Mutating a nanobody against an Actinomycetes DUF721 protein

The nanobody covered a mostly helical surface of a DUF721 domain-containing protein from an Actinomycetes bacterium. That surface was rich in arginine, with several glutamates and some exposed leucine and valine side chains. All structures and binding outcomes described here came from computation, not experiment.

Target sequence: MGRDGLPPADARPSSRTSARTDRAEPVGSVLGELVRTRPWSEGMALGRLGRAWIEVVGERLAAECQPVRIQGSLLIVRASSAAWAAQVRFLAAEVARNANRLLRKEAIETVKVVVEVPR

Starting nanobody: QVQLVESGGGLVQAGGSLRLSCAASGSISSNNRMGWYRQAPGKERELVAAIASRGSTDYADSVKGRFTISRDNAKNTVYLQMNSLKPEDTAVYYCNFLQLGLGRFNSDDYDYWGKGTPVTVSS

The two are predicted to dock like this:
């Protein structure tokens, strides 16, 4: 019964459409040559997402869920309740997009949400 | 679109300090992450330090304890204080701006880079 009665209002994303690169050519901004930062592994990627989880899902969702596994292109997120899991599932495409932006790789195609085992 | 103005690089002796700054302007989302990457000749570009608009930070192990990143959200400006510089820190330092968000419509451009600021640390 401790389910919070209302979904948090702050689950809404605050994203804005960003304009194209400015009149400067994308010199040095070409992703393949200048932006590779770390070798890819699922464990390292999960660690990076965990450290930046608030940026991926926002403060309210970050208090109620966490990324627990990357398997192939699947990100598994554990939520504290079914209500919070439904919120994460509703925002799954945005979660994947933010995760991929932080990882600098189109690594995540699907988000699966599991609910923490009841006590 | 986002424009980035970098400043603060140059030549410094080992053990010295430099402060980099990068100001972002244009269409700035409230959820973003800014910071620096560096690339020495013949080496891969690596993260140096980054700070999210909400304040969380990430540092490369090689700079922890020597470099400090901070930000002024009112000015959309980040600062990198680089202390105890070593010749190994010699590189071009690129400001990076990463748009984040949970909106239903994607931005076409979300990853912006400065032109780069050379830093040379002489022994």
């Amino acid at each position: 019964m401790g389910r919070d009665g209302l979904p948090p209002a702050d689950a809404r994303p605050s994203s804005r459409t960003s304009a194209r690169t400015d009149r400067a050519e994308p010199v040095g901004s070409v992703l393949g040559e200048l932006v590779r930062t770390r070798p890819w592994s699922e464990g390292m990627a999960l660690g990076r997402l965990g450290r930046a989880w608030i940026e991926v899902v926002g403060e309210r969702l970050a208090a109620e869920c966490q990324p627990v596994r990357i398997q192939g292109s699947l990100l598994i997120v554990r939520a504290s309740s079914a209500a919070w899991a439904a919120q994460v599932r509703f925002l799954a495409a945005e979660v994947a997009r933010n995760a991929n932006r932080l990882l600098r790789k189109e690594a995540i195609e699907t988000v699966k949400v599991v609910v923490e085992v009841p006590r | 679109q986002v424009q980035l103005v970098e400043s603060g690089g140059g030549l410094v002796q080992a053990g010295g300090s430099l402060r980099l700054s990068c100001a972002a302007s244009g269409s700035i989302s409230s959820n973003n992450r800014m910071g620096w990457y560096r690339q020495a000749p013949g080496k891969e570009r690596e993260l140096v330090a980054a700070i999210a608009s909400r304040g969380s930070t990430d540092y490369a192990d090689s700079v922890k304890g020597r470099f400090t990143i901070s930000r002024d959200n009112a000015k959309n400006t980040v600062y990198l204080q680089m202390n105890s510089l070593k010749p190994e820190d010699t590189a071009v330092y690129y400001c990076n701006f990463l748009q984040l968000g949970l909106g239903r419509f994607n931005s076409d451009d979300y990853d912006y880079w400065g032109k780069g600021t050379p830093v040379t640390v002489s022994s």

Numbering runs sequentially along each chain rather than following an antibody scheme, and residues belong to the binder unless marked as the target's. Each mutant was compared with the parent, meaning the best design up to that point.

The first mutant carried Asp58Asn in CDR2, where the aspartate formed a salt bridge with target Arg38. Predicted binding was weaker, and the parent was kept. No reliable pose emerged. Asparagine is about the same size as aspartate but neutral, so the negative charge was probably what mattered.

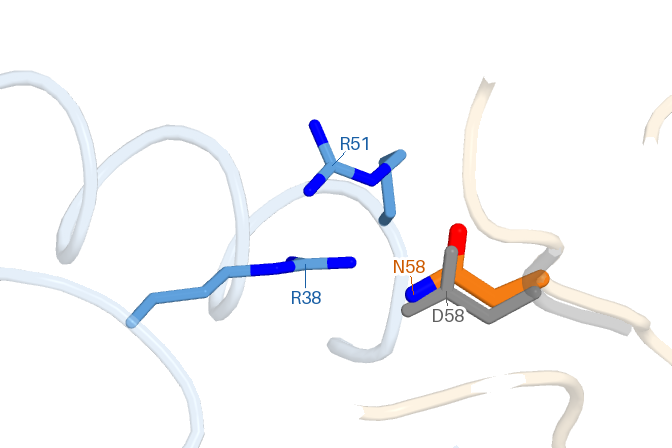
Asp58Asn laid onto the parent's pose near target Arg38 and Arg51, with the old side chain gray, the new one orange and target residues blue. The close-ups each come from a single predicted structure, whose polar contacts are dashed; the text goes by what most predictions agree on, which may be fewer bonds.

Next, Asn31Ser in CDR1 was paired with Leu100Met in CDR3. Asn31 hydrogen-bonded to the backbone of target Glu55, and Leu100 lay against target Glu55, Arg101 and Leu102. This mutant was far superior by the score and became the parent. Ser31 rested on target Glu55, while Met100 met target Glu55, Val56 and Asn98. The binder shifted, bringing framework Glu46 into a salt bridge with target Arg36 and Leu47 against target Arg38. Flexible methionine may have eased that reseating, but neither substitution was tested alone.

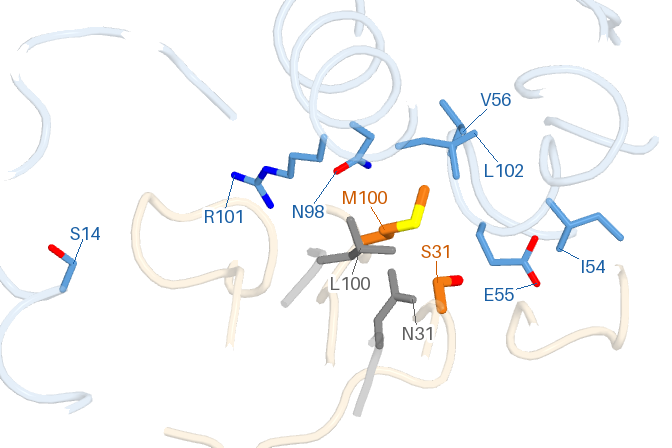
Asn31Ser and Leu100Met among target Ile54, Glu55, Val56, Asn98, Arg101 and Leu102.

Thr57Ala, Gly101Ser and Phe105Lys changed residues that only grazed target Arg51, Asn98 and Arg101, respectively. Together they were predicted to boost binding, and all were carried forward. The backbone of Ser101 hydrogen-bonded to target Arg97 and Asn98, while Ala57 stayed marginal and Lys105 had no lasting contact. In the shifted pose, Asp58 gained a salt bridge with target Arg51. These polar contacts could explain the gain, though no single substitution could be credited.

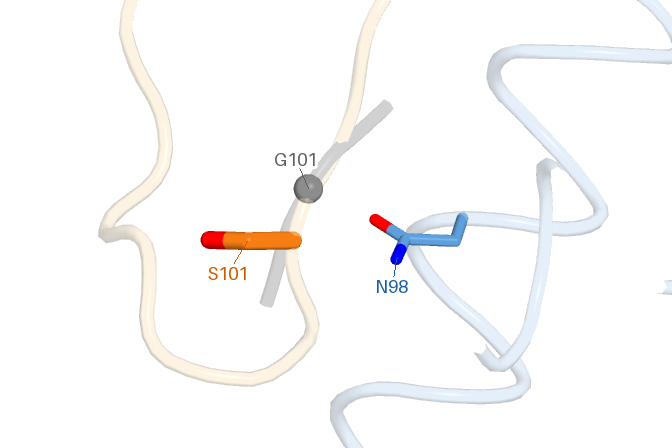
Gly101Ser beside target Asn98.

Ser56Glu replaced a CDR2 serine that sat against target Arg51. Predicted binding was much weaker. Glu56 still touched that arginine but formed no salt bridge with it, and the binder moved, losing the hydrogen bond from the Ser53 backbone to target Glu55. New salt bridges elsewhere did not compensate. The longer side chain may not have fitted so close to the helix.

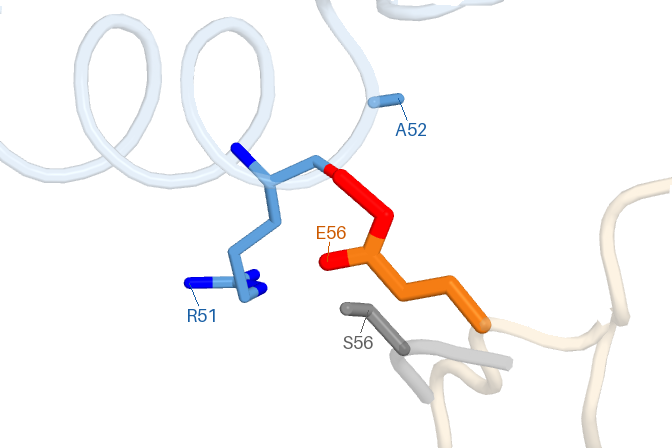
Ser56Glu near target Arg51 and Ala52.

In CDR3, Leu98Phe altered a side chain in hydrophobic contact with target Leu102. It was predicted to be very damaging, and the mutant could not be placed with confidence. Both residues are nonpolar, so the likely problem was the bulk and flat shape of the ring.

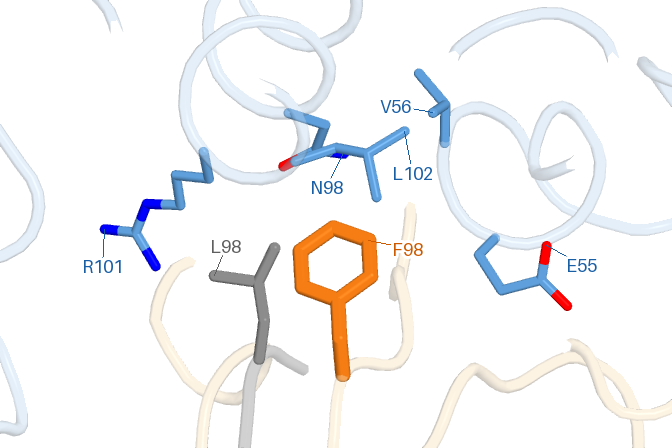
Leu98Phe with target Glu55, Val56, Asn98, Arg101 and Leu102.

Another mutant combined Arg33Pro, Asn96Arg and Arg104Thr. Arg33 touched target Leu102 and lay near the like charge of target Arg38, Asn96 hydrogen-bonded to target Arg104, and the binder's own Arg104 had no consistent partner. The combination was far inferior by the score and gave no dependable pose. Proline could have distorted the end of CDR1, or Arg96 could have repelled target Arg104.

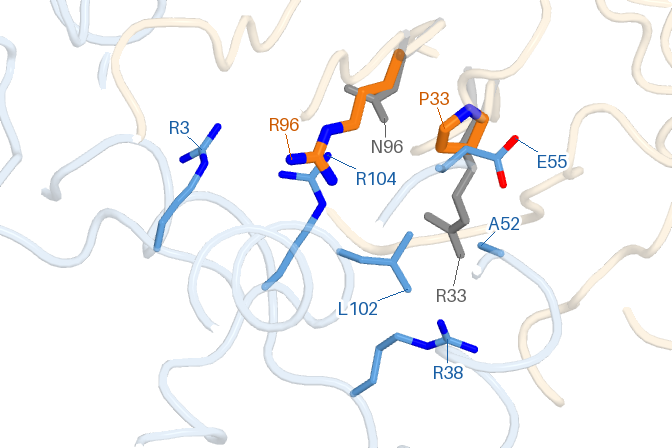
Arg33Pro and Asn96Arg laid onto the parent's pose, with target Arg38, Glu55, Leu102 and Arg104.

Ser31Gly removed a side chain that now leaned on target Ile54. The substitution was predicted to be advantageous, and this mutant became the parent. Gly31 only brushed target Ile54 and Glu55, but as the pose adjusted, Ser30 gained a hydrogen bond to target Glu59 and framework Arg45 made a main-chain hydrogen bond with target Leu34. Glycine's small size or backbone freedom probably let its neighbors settle better.

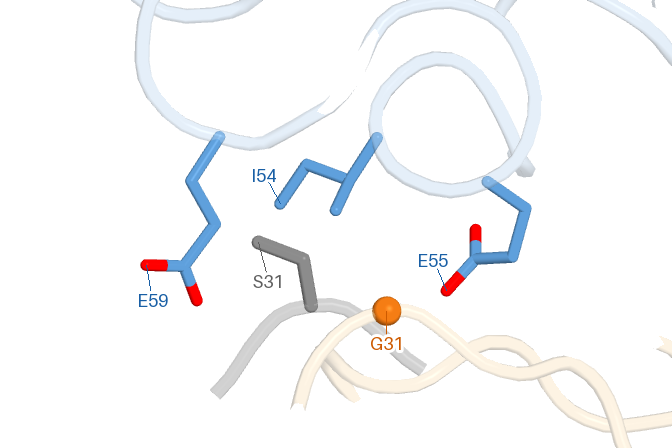
Ser31Gly near target Ile54, Glu55 and Glu59.

Tyr59Gln and Tyr110Trp followed. Tyr59 scarcely reached target Arg38, whereas Tyr110 lay against target Arg101. The pair was predicted to diminish binding sharply. Both new residues kept those partners, but the binder shifted, and Ser30 and Asn32 lost their hydrogen bonds to target Glu59 and Glu55. The larger indole may have displaced it, although an effect of Gln59 could not be excluded.

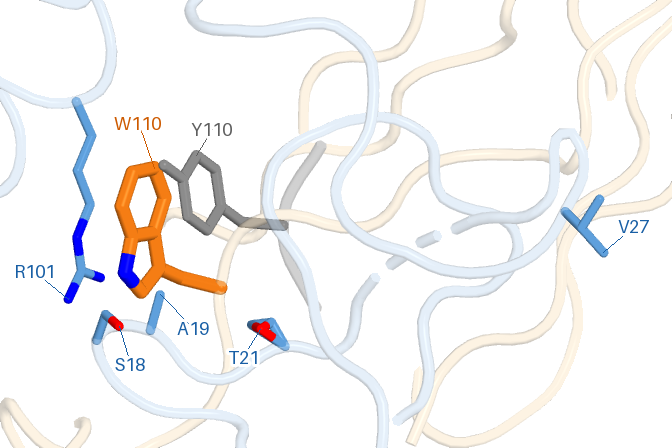
Tyr110Trp with target Ser18, Ala19, Thr21, Val27 and Arg101.

Ser56Asn came with Gly103His, the serine resting on target Arg51 and the CDR3 glycine making no regular contact. Predicted binding was far weaker. Asn56 hydrogen-bonded to the backbone of target Arg51, and the His103 backbone to target Arg97, yet the Ser30 and Asn32 bonds disappeared. The new bonds seem to have come at the cost of the overall fit.

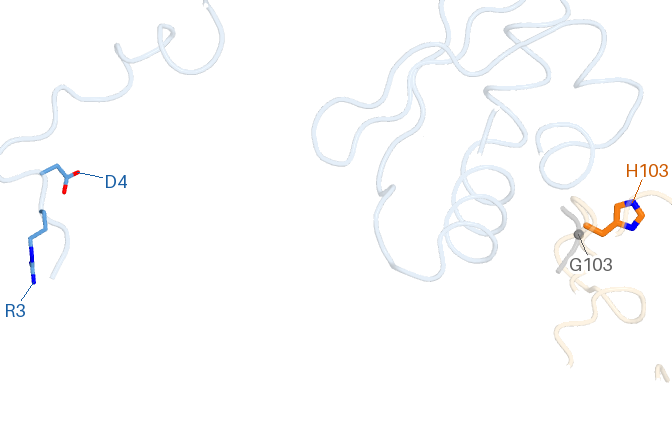
Gly103His near target Arg3 and Asp4.

Gly31Arg was tried with Leu102Asn. Gly31 lightly touched target Ile54 and Glu55, while Leu102 nestled among target Val57, Leu91, Glu94 and Val95. By the score, the mutant was greatly inferior, and no trustworthy pose was found. Either substitution could have been responsible: arginine added bulk where less had been favored, and asparagine put a polar amide into a largely hydrophobic patch.

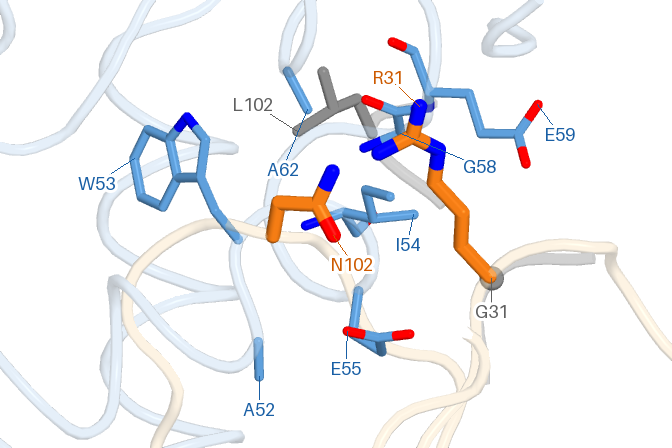
Gly31Arg and Leu102Asn laid onto the parent's pose, with target Ile54, Glu55 and Glu59 among the residues drawn.

Ser53Tyr and Arg54Asn changed adjacent CDR2 residues. Ser53 hydrogen-bonded to target Glu55 through both backbone and side chain, and Arg54 lay along target Ile54. These substitutions were predicted to be highly damaging. Each new residue made only glancing contact with the old partner, and Ser30 let go of target Glu59. Tyrosine presumably could not place its hydroxyl as serine had, and asparagine lacked arginine's reach.

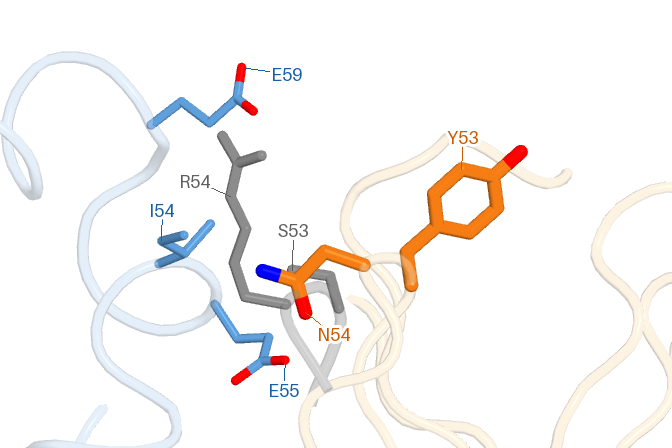
Ser53Tyr and Arg54Asn beside target Ile54, Glu55 and Glu59.

The next mutant held Arg33Glu, Ser101Gly and Lys105Arg. Arg33 still touched target Leu102 near target Arg38, the Ser101 backbone bonded to target Arg97 and Asn98, and Lys105 grazed target Arg97. Predicted binding was weaker. Glu33 formed a salt bridge with target Arg48, but Gly101 kept only the bond to target Asn98, Arg105 found no steady partner, and the Ser30 and Asn32 bonds were lost. Relieving a charge repulsion apparently did not make up for these losses.

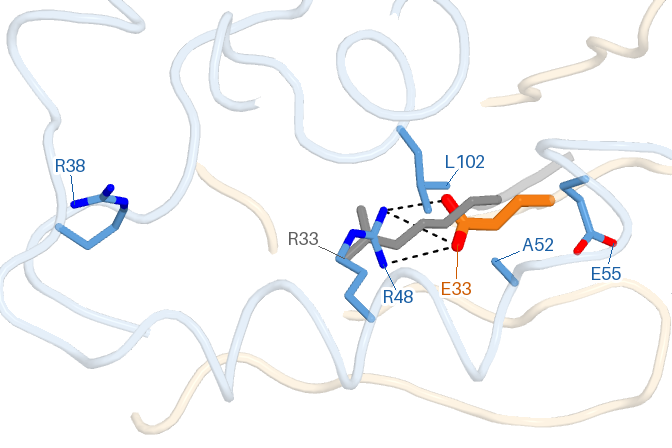
Arg33Glu with target Arg38, Arg48, Ala52, Glu55 and Leu102.

Ser56Tyr and Asp108Asn altered the serine against target Arg51 and a CDR3 aspartate that just reached target Pro26. They were predicted to diminish binding greatly. Tyr56 stayed on target Arg51 and Asn108 had no stable contact, while the backbone bonds from Asn32 to target Glu55 and Arg45 to target Leu34 broke. Every larger residue tried at position 56 had appeared in a poorer mutant, suggesting limited room, though only glutamate was tested alone.

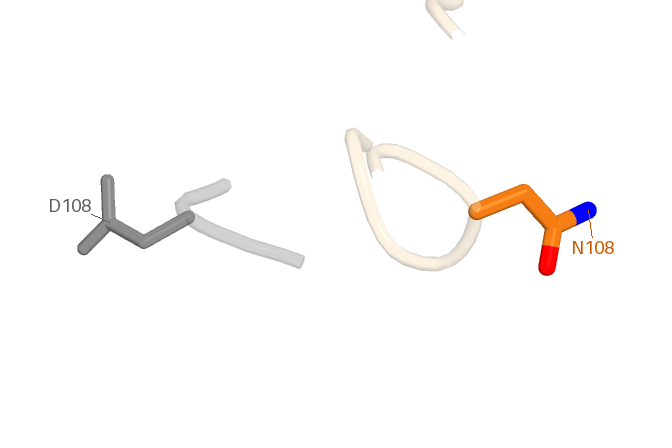
Asp108Asn with the parent laid onto the mutant's pose, where no target residue is near enough to draw.

Met100Ser was combined with Asp108Val. Met100 lay across target Asn98 and Arg101, and Asp108 was at the edge of target Pro26. The mutant proved far inferior by the score, with no confident placement. Serine probably left empty the space that methionine had filled, but the lost negative charge might also have counted.

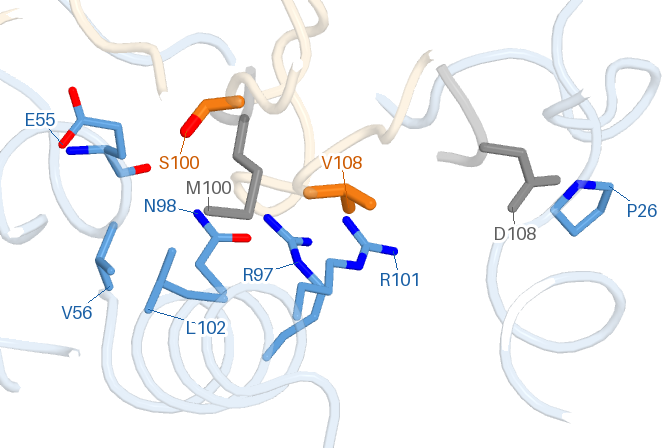
Met100Ser and Asp108Val laid onto the parent's pose, with target Pro26, Val56, Asn98 and Arg101.

Asp58Trp, Asp109Met and Asp111Phe exchanged acids for hydrophobic residues. Asp58 formed salt bridges with target Arg38 and Arg51, Asp111 formed one with target Arg104, and Asp109 had no fixed partner. Predicted binding was much weaker, and the pose was unresolved. Removing so much negative charge opposite an arginine-rich surface was the likely cause.

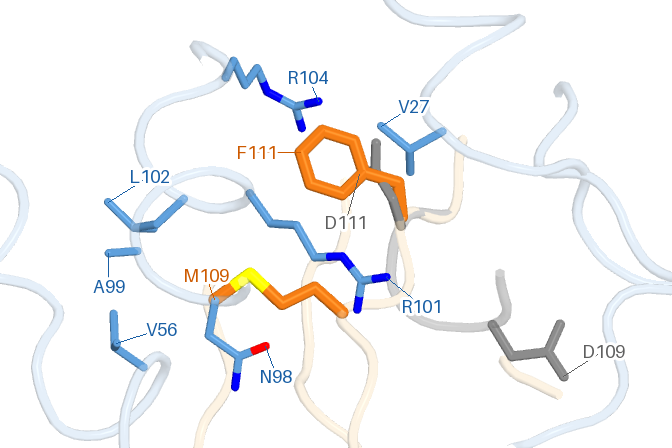
Asp109Met and Asp111Phe laid onto the parent's pose, with target Val27, Arg101, Leu102 and Arg104.

Ala52Lys was then paired with Asp109Met. The CDR2 alanine sat against the target's own Ala52, while Asp109 made no steady contact. The pair was predicted to be severely damaging, and no reliable complex was obtained. Lysine may have crowded a close approach, and both substitutions made the binder more positive.

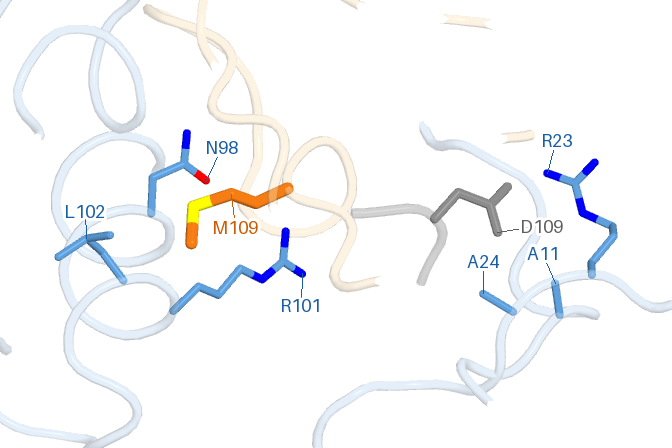
Asp109Met laid onto the parent's pose, with target Ala11, Arg23, Ala24 and Arg101.

Asp109Asn changed that same unpartnered aspartate on its own. The mutant was far inferior by the score. Asn109 also lacked a partner, but the binder shifted and lost the Ser30 and Asn32 hydrogen bonds. Direct contacts did not explain this; the aspartate may have supported the shape of CDR3 or attracted the target from a distance.

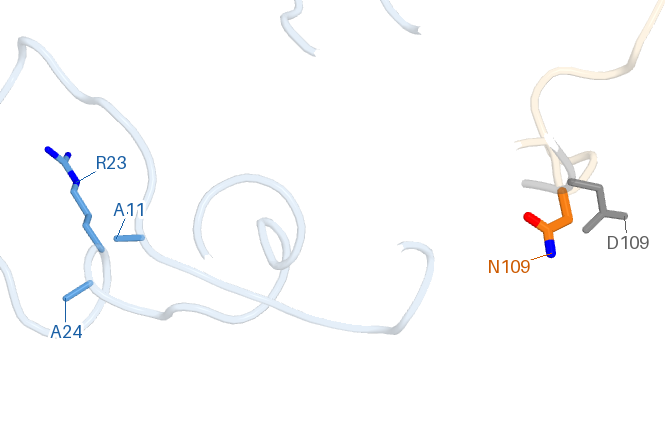
Asp109Asn near target Ala11, Arg23 and Ala24.

Ser30Asn and Leu102Ile changed the serine bonded to target Glu59 and the leucine set among target Val57, Leu91, Glu94 and Val95. They were predicted to be tolerated, with essentially no change, and the parent was retained. Asn30 only skimmed target Glu59, and Ile102 kept the patch except for target Val95. The Gly103 backbone gained a hydrogen bond to target Glu94, perhaps offsetting those losses.

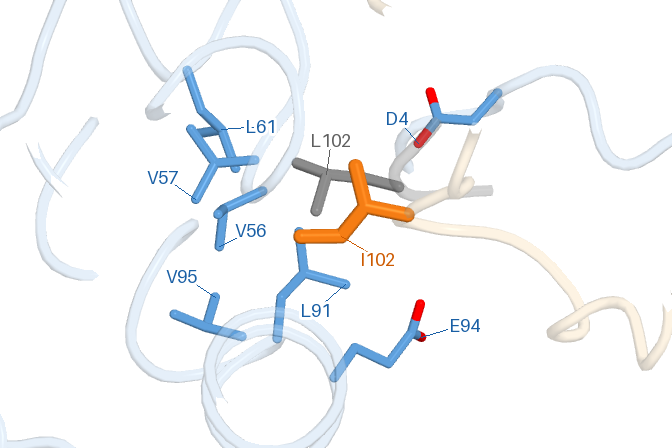
Leu102Ile among target Val57, Leu61, Leu91, Glu94 and Val95.

The best design overall was therefore the Ser31Gly mutant, which differed from the start by Asn31Gly, Thr57Ala, Leu100Met, Gly101Ser and Phe105Lys. Its predicted binding was far stronger than the starting nanobody's, and its interface was modelled with confidence.

Final nanobody: QVQLVESGGGLVQAGGSLRLSCAASGSISSGNRMGWYRQAPGKERELVAAIASRGSADYADSVKGRFTISRDNAKNTVYLQMNSLKPEDTAVYYCNFLQMSLGRKNSDDYDYWGKGTPVTVSS

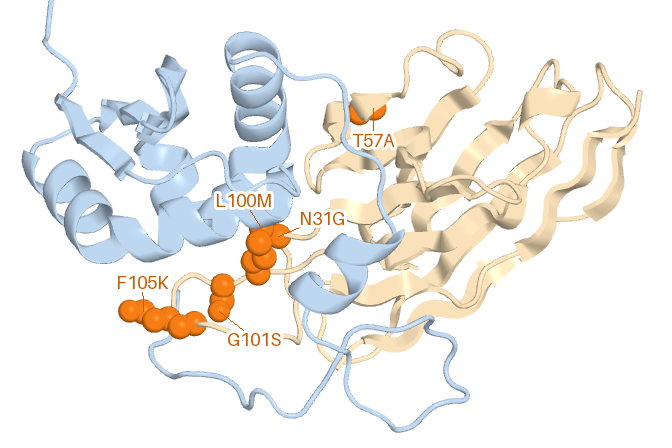
The final complex, with the target pale blue, the binder pale orange and side chains that differ from the start as orange spheres.

Against this target, the predictions favored acidic residues facing the arginines: Asp58 for target Arg38 and Arg51, Glu46 for target Arg36, and Asp111 for target Arg104, with Asp109 retained despite its lack of a partner. They favored aliphatic side chains in CDR3, with leucine at 98 against target Leu102, methionine at 100 over target Asn98 and Arg101, and leucine or isoleucine at 102 in the patch around target Val57 and Leu91. Near the helix bearing target Glu55, they preferred small residues, namely Gly31, Ala52, Ser53 and Ser56. Hydrogen bonds from Asn32, Ser53, Asn96 and Ser101, and the framework's backbone pairing with target Leu34 and Arg36, completed the preferred pose. The predictions disfavored removing those acids, placing a ring at 98, and enlarging the small residues, even when doing so added a new contact.